Q: What chemical problem does this site on a bacterial TusA family sulfurtransferase pose?

A: It mixes greasy side chains with charges of both signs, so a binder has to cover nonpolar surface while accommodating the polar groups around it. All structures and outcomes here come from computation, not from experiment.

Q: The target sequence is: MDVKEDHLLDARGLKCPMPSVKTALALEQLESGGIVKVIIDDPVSRNDLPQWVKGNGHHVLGIEEKDDCVEVYVKKGGG

The starting minibinder is: SEEFIEEFLSFLSEEDGEESKKRFKVKGVTIYAEKKGNYYIIYTEDGKVLASIPRDLDPDEAREAIALLIILAFRLARRR

Co-folded model of the target and the binder:
Amino acid sequence: MDVKEDHLLDARGLKCPMPSVKTALALEQLESGGIVKVIIDDPVSRNDLPQWVKGNGHHVLGIEEKDDCVEVYVKKGGG
Amino acid sequence: SEEFIEEFLSFLSEEDGEESKKRFKVKGVTIYAEKKGNYYIIYTEDGKVLASIPRDLDPDEAREAIALLIILAFRLARRR
């Protein structure tokens, strides 16, 4: 993905709900339009995080599958 | 702050099943925890859902989640 994130959140090793909670905290520190790249390897969080992002008025810009993890690019909504 | 986390964790892990909803007040911010099936739904006074905590979440992970949720709730309250 050719998107430069404003913040990298490495959430590997964390299980639901930690990736979404930490993403929420990172987003609160950014202005609307700010981008967080979230790295997860928990199978449950692969579904939970995108759903949480959309349910909270933010945007999933893209998801990149890697060998041992998934990278989710989250854009902060207007709020 | 650590005392509030322990009280919150104690409710999530040891509370009787009859109390389905609990209100916590931390530094002037109100947070609710409500039992919904296999999860506790954590939300603010105005109904904004902060997270869903699995009822069987490991205590150390629950402690960290609660600490972060309190911080998040505090930041949201100050922004408004």
């Amino acid at each position: 993905m050719d998107v430069k994130e404003d913040h990298l959140l490495d959430a590997r090793g964390l299980k639901c709900p930690m990736p979404s909670v930490k993403t929420a905290l990172a987003l609160e520190q950014l202005e609307s339009g700010g981008i967080v790249k979230v790295i997860i390897d928990d199978p449950v969080s692969r579904n939970d995080l995108p759903q949480w992002v959309k349910g909270n008025g933010h945007h999933v810009l893209g998801i990149e599958e890697k060998d041992d993890c998934v990278e989710v690019y989250v854009k902060k909504g207007g709020g | 702050s650590e005392e509030f986390i322990e009280e919150f964790l104690s409710f999530l892990s040891e509370e009787d099943g009859e109390e389905s909803k609990k209100r916590f007040k931390v530094k002037g911010v109100t947070i609710y925890a409500e039992k919904k099936g296999n999860y506790y739904i954590i939300y603010t006074e105005d109904g904004k859902v902060l997270a869903s905590i699995p009822r069987d979440l490991d205590p150390d992970e629950a402690r960290e989640a609660i600490a972060l949720l309190i911080i998040l709730a505090f930041r949201l309250a100050r922004r408004r």

How do they meet?

A: The binder's second helix lays Ala65, Leu68, Leu69 and Leu72 along the target's Pro17 to Leu25 stretch. At either end, binder Glu61 pairs with target Lys15, and binder Arg79 with target Glu28.

Q: What do the binder swaps Ala51Lys, Glu61Asp and Leu69Gly do?

A: This mutant ranks worse than the start, with no reliable placement on the target. Leu69 covers target Val21, and glycine removes that side chain while probably loosening the helix, but the blame cannot be apportioned.

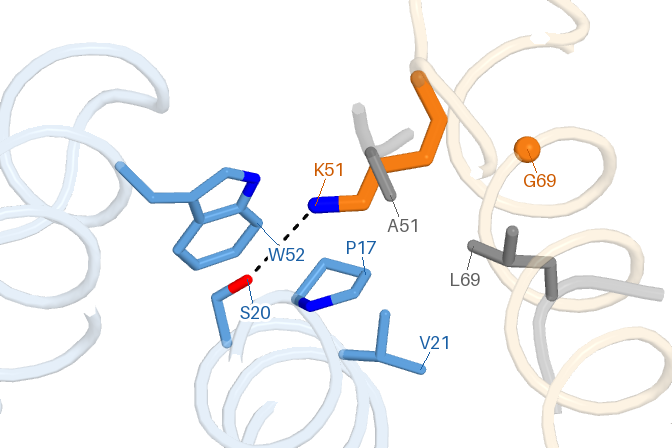
Ala51Lys and Leu69Gly near target Pro17, Val21 and Trp52, with old side chains gray, new ones orange and target residues blue. Dashes in these pictures mark polar contacts in a single prediction; the text follows the consensus of the predictions, so the two can differ.

Q: And Lys25Leu with Leu69Ile?

A: It ranks far better, and both swaps enter the running best. Ile69 rests on target Val21 just as leucine does, while binder position 25, in the first strand, has no lasting target contact either way. The contacts leave the gain unexplained.

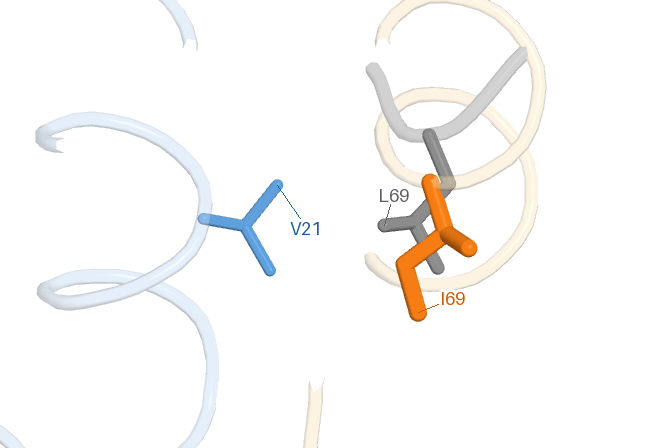
Leu69Ile beside target Val21.

Q: How about Ser20Asn, Ser52Arg and Glu61Thr?

A: Better, so all three carry forward. In the binder's fourth strand, Ser52 only grazes the target, whereas arginine forms a salt bridge with target Asp48 and lies against Gln51. That plausibly outweighs losing Glu61's bridge to target Lys15. Binder position 20 stays off the interface.

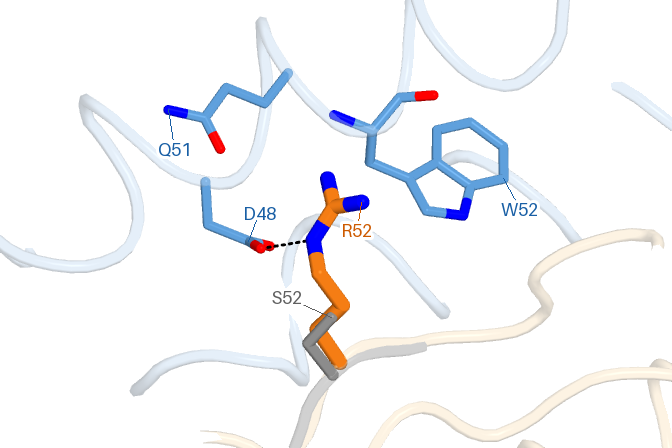
Ser52Arg with target Asp48, Gln51 and Trp52.

Q: What about Arg52Glu and Leu57Phe?

A: The mutant ranks far worse. The bridge to target Asp48 disappears, as expected when an acid replaces its positive partner, and binder Leu50 loses a backbone hydrogen bond to target Trp52. Phe57 makes no lasting contact, though binder Tyr39 gains a hydrogen bond to Asp48.

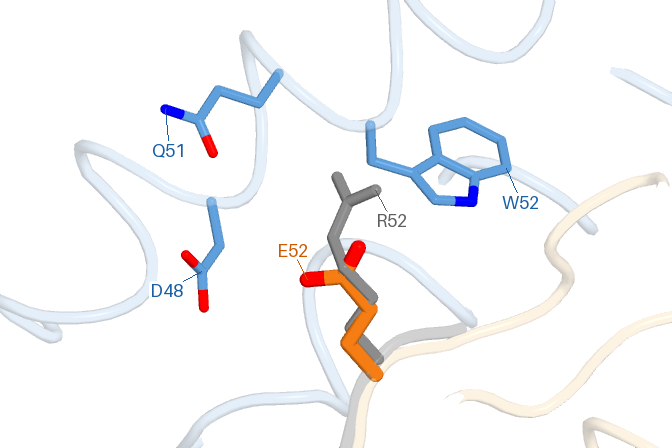
Arg52Glu with target Asp48, Gln51 and Trp52.

Q: Lys48Arg, Leu68Glu and Leu72Val?

A: These rank worse. Leu68 spans target Met18, Val21, Lys22 and Leu25; glutamate forms a salt bridge with Lys22 but lets go of Leu25. A charge may be costly on so greasy a patch. Val72 keeps leucine's partners, and binder position 48 still only brushes target Asn56.

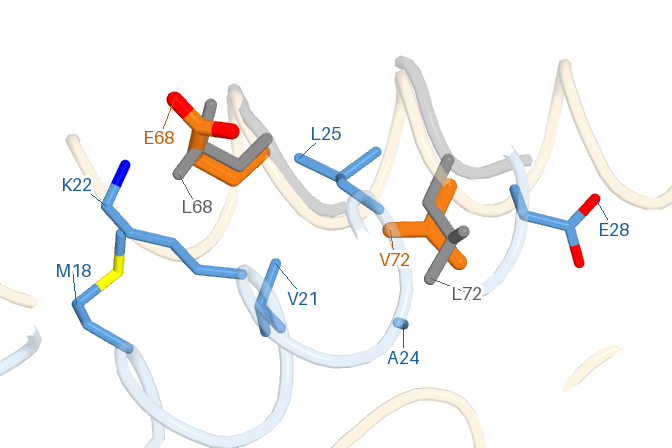
Leu68Glu and Leu72Val along target Met18, Val21, Lys22, Ala24 and Leu25.

Q: How do Leu50Ala and Arg52Tyr fare?

A: Far worse than the running best. Tyrosine leans on target Trp52 but gives up the bridge to Asp48. Binder position 50 also loses its backbone hydrogen bond to Trp52, and binder Leu76 leaves target Glu28.

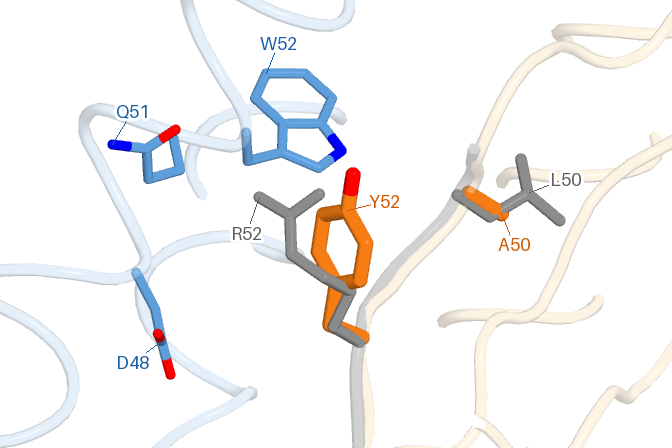
Arg52Tyr and Leu50Ala near target Asp48, Gln51 and Trp52.

Q: And Leu50Met, Arg52Tyr and Glu64Pro?

A: This mutant also ranks far worse. Met50 keeps the backbone bond, but the bridge to target Asp48 is again missing. Proline withdraws from target Met18, which Glu64 lies against, and may distort the binder's helix.

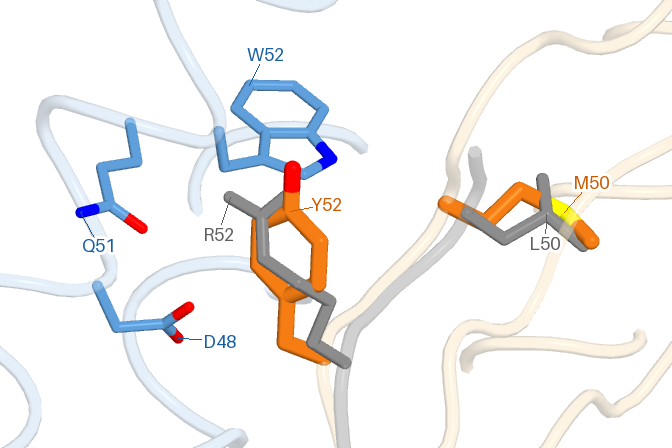
Arg52Tyr and Leu50Met near target Asp48, Gln51 and Trp52.

Q: What comes of Leu50Gln, Glu64Leu, Leu68Phe and Ile71Thr?

A: The ranking is far worse, and the binder sits differently. Phe68 moves onto a patch including target Pro17 and Trp52, while Leu64 takes over Val21 and Leu25. Gln50 loses the backbone bond, and Thr71 a faint touch on target Leu25. Larger greasy groups may be displacing the helix.

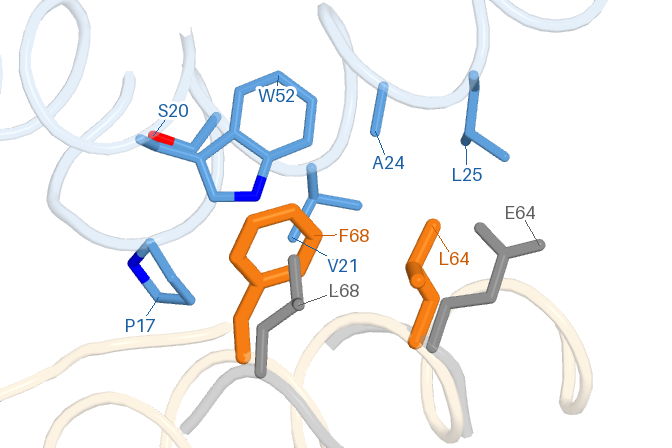
Leu68Phe and Glu64Leu near target Pro17, Val21, Leu25 and Trp52, with the old binder laid onto the new pose.

Q: What about Arg52Tyr, Leu68Thr, Leu76Arg and Arg79Tyr?

A: Together they rank far worse. The salt bridges to target Asp48 and Glu28 both go, Arg76 finds no stable partner, and the smaller Thr68 releases target Met18 and Lys22. Binder Val49 and Leu50 lose their backbone bonds too, so no one swap can be singled out.

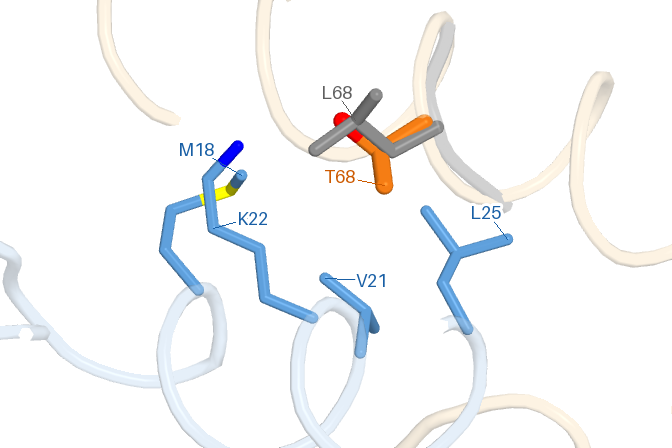
Leu68Thr facing target Met18, Val21, Lys22 and Leu25.

Q: Glu64Ser and Ala65Tyr?

A: The pair ranks far worse, with no dependable binding arrangement predicted. Ala65 sits against target Pro17, where a tyrosine ring may lack room, and serine shortens the side chain that meets target Met18.

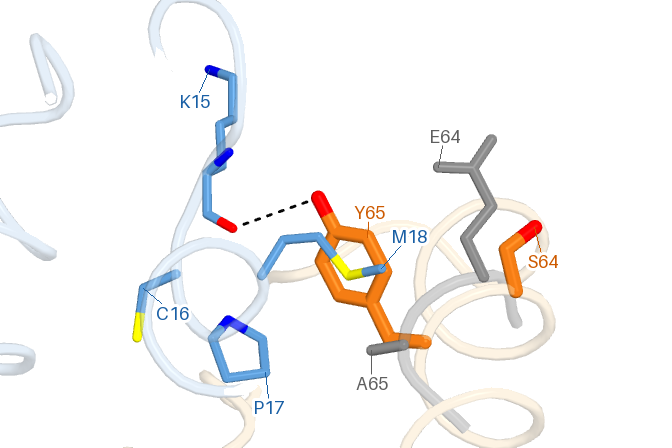
Ala65Tyr and Glu64Ser near target Lys15, Cys16, Pro17 and Met18.

Q: How does a mutant with Val49Leu, Leu50Trp, Ala65Asp and Leu72Lys do?

A: It ranks far worse, and its position is uncertain. Charges replace nonpolar groups facing target Pro17, Ala24 and Leu25, which is probably unfavorable. Added bulk at binder positions 49 and 50 could also disturb their backbone bonds.

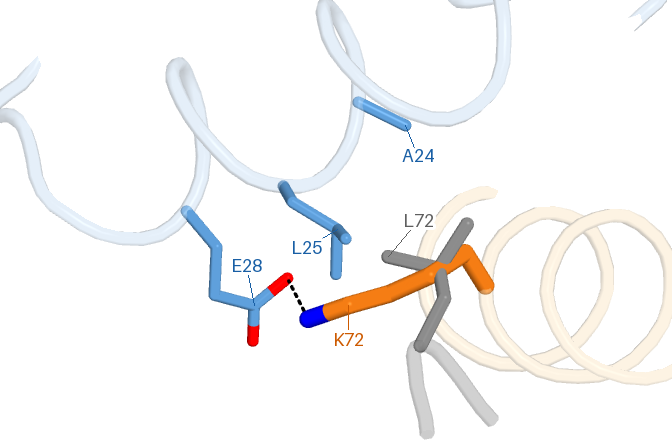
Leu72Lys near target Ala24, Leu25 and Glu28.

Q: And Ala51Arg with Leu72Ala?

A: Far worse, again without a trustworthy placement. Ala51 lies close to target Pro17, Val21 and Trp52, perhaps too close for a long charged chain. Alanine at binder position 72 would also cover less of target Ala24 and Leu25.

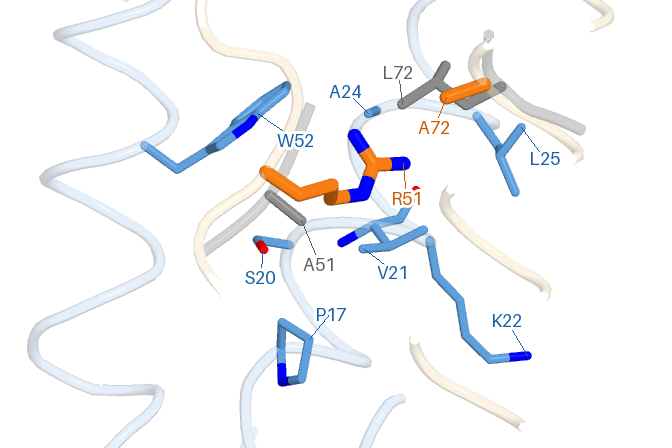
Ala51Arg and Leu72Ala near target Pro17, Val21, Leu25 and Trp52, with the mutant laid onto the earlier design's pose.

Q: What do Phe8Ile, Asn38Gly, Tyr39Trp and Lys48Arg do?

A: They rank better, and all four join the running best. In the binder's third strand, Tyr39 only skims target Cys16 and Val44, while the broader tryptophan settles on both. Binder Ile53 also gains contact with target Pro17. Positions 8 and 38 stay off the target, and 48 still brushes target Asn56. Tryptophan is a plausible contributor, though its effect is not isolated.

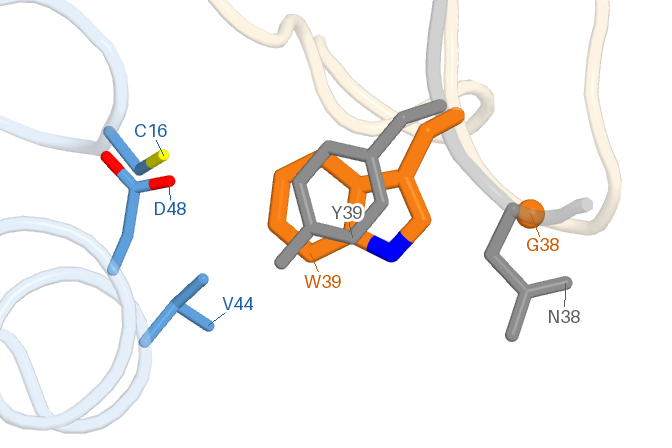
Tyr39Trp and Asn38Gly near target Cys16, Val44 and Asp48.

Q: Glu18Lys and Leu76Ile?

A: The ranking is about level, so the running best stays. Binder position 18 is off the interface, and Ile76 makes lighter contact with target Glu28 than leucine does, suggesting some tolerance at this edge.

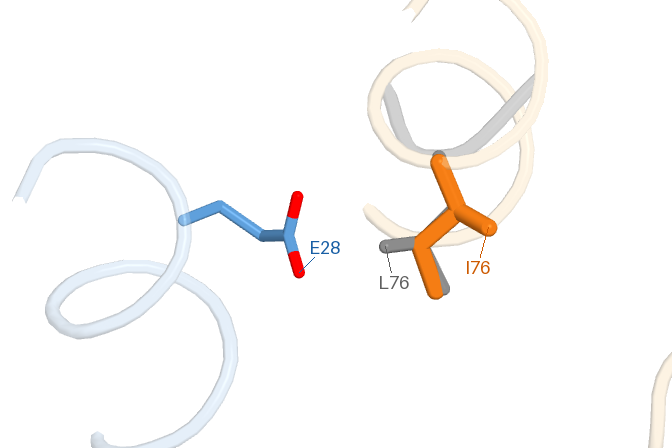
Leu76Ile beside target Glu28.

Q: How about Phe4Asp, Phe11Tyr and Asp60Glu?

A: This one ranks worse. None of these binder positions holds a target contact before or after, so the interface offers no explanation. Trading phenylalanine for a charge might unsettle the binder's first helix.

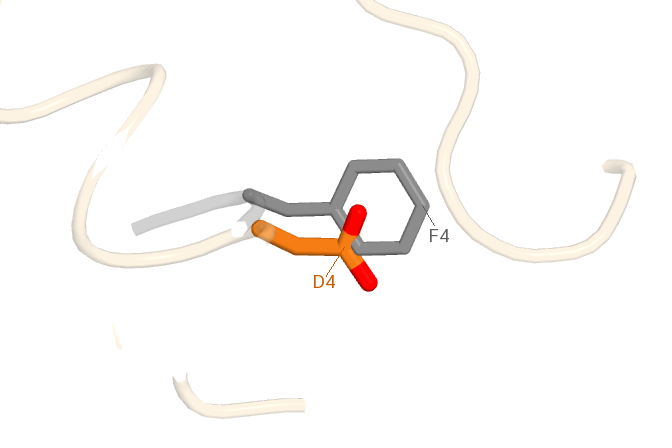
Phe4Asp, with no target residue near enough to draw.

Q: And Arg48His with Leu57Tyr?

A: It ranks worse. Histidine gains a hydrogen bond to target Asn56, and binder Trp39 and Thr61 pick up contacts. However, Tyr57 loses leucine's contact with target Lys15, and binder Arg52 its hydrogen bond to the backbone of target Asp48. Those losses may outweigh the gains.

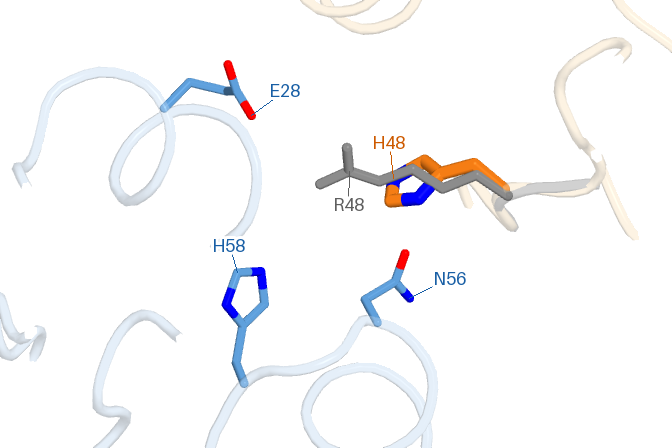
Arg48His near target Glu28, Asn56 and His58.

Q: Which design comes out on top?

A: The one carrying Phe8Ile, Ser20Asn, Lys25Leu, Asn38Gly, Tyr39Trp, Lys48Arg, Ser52Arg, Glu61Thr and Leu69Ile. It ranks far better than the start, with a confidently predicted interface.

Its sequence is: SEEFIEEILSFLSEEDGEENKKRFLVKGVTIYAEKKGGWYIIYTEDGRVLARIPRDLDPDTAREAIALIIILAFRLARRR

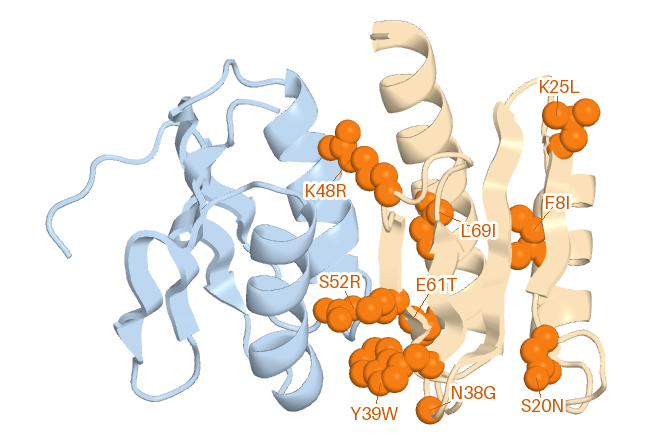
The whole final complex, with the target pale blue, the binder pale orange and side chains that differ from the start as orange spheres.

Q: What does this target want from a binder?

A: The predictions favor a nonpolar helical face: small Ala65 against target Pro17, with Leu68, Ile69 and Leu72 covering the Met18 to Leu25 patch. Beside it, they favor binder Arg52 pairing with target Asp48, Trp39 over target Cys16 and Val44, and backbone bonds from binder Val49 and Leu50 to target Trp52. At the edges, binder Leu57 meets target Lys15, and Arg79 pairs with target Glu28.

Since the swaps come in groups, individual preferences are inferences. The predictions disfavor charges or large size changes on the greasy face, long basic side chains at binder position 51, and glutamate or tyrosine in place of Arg52.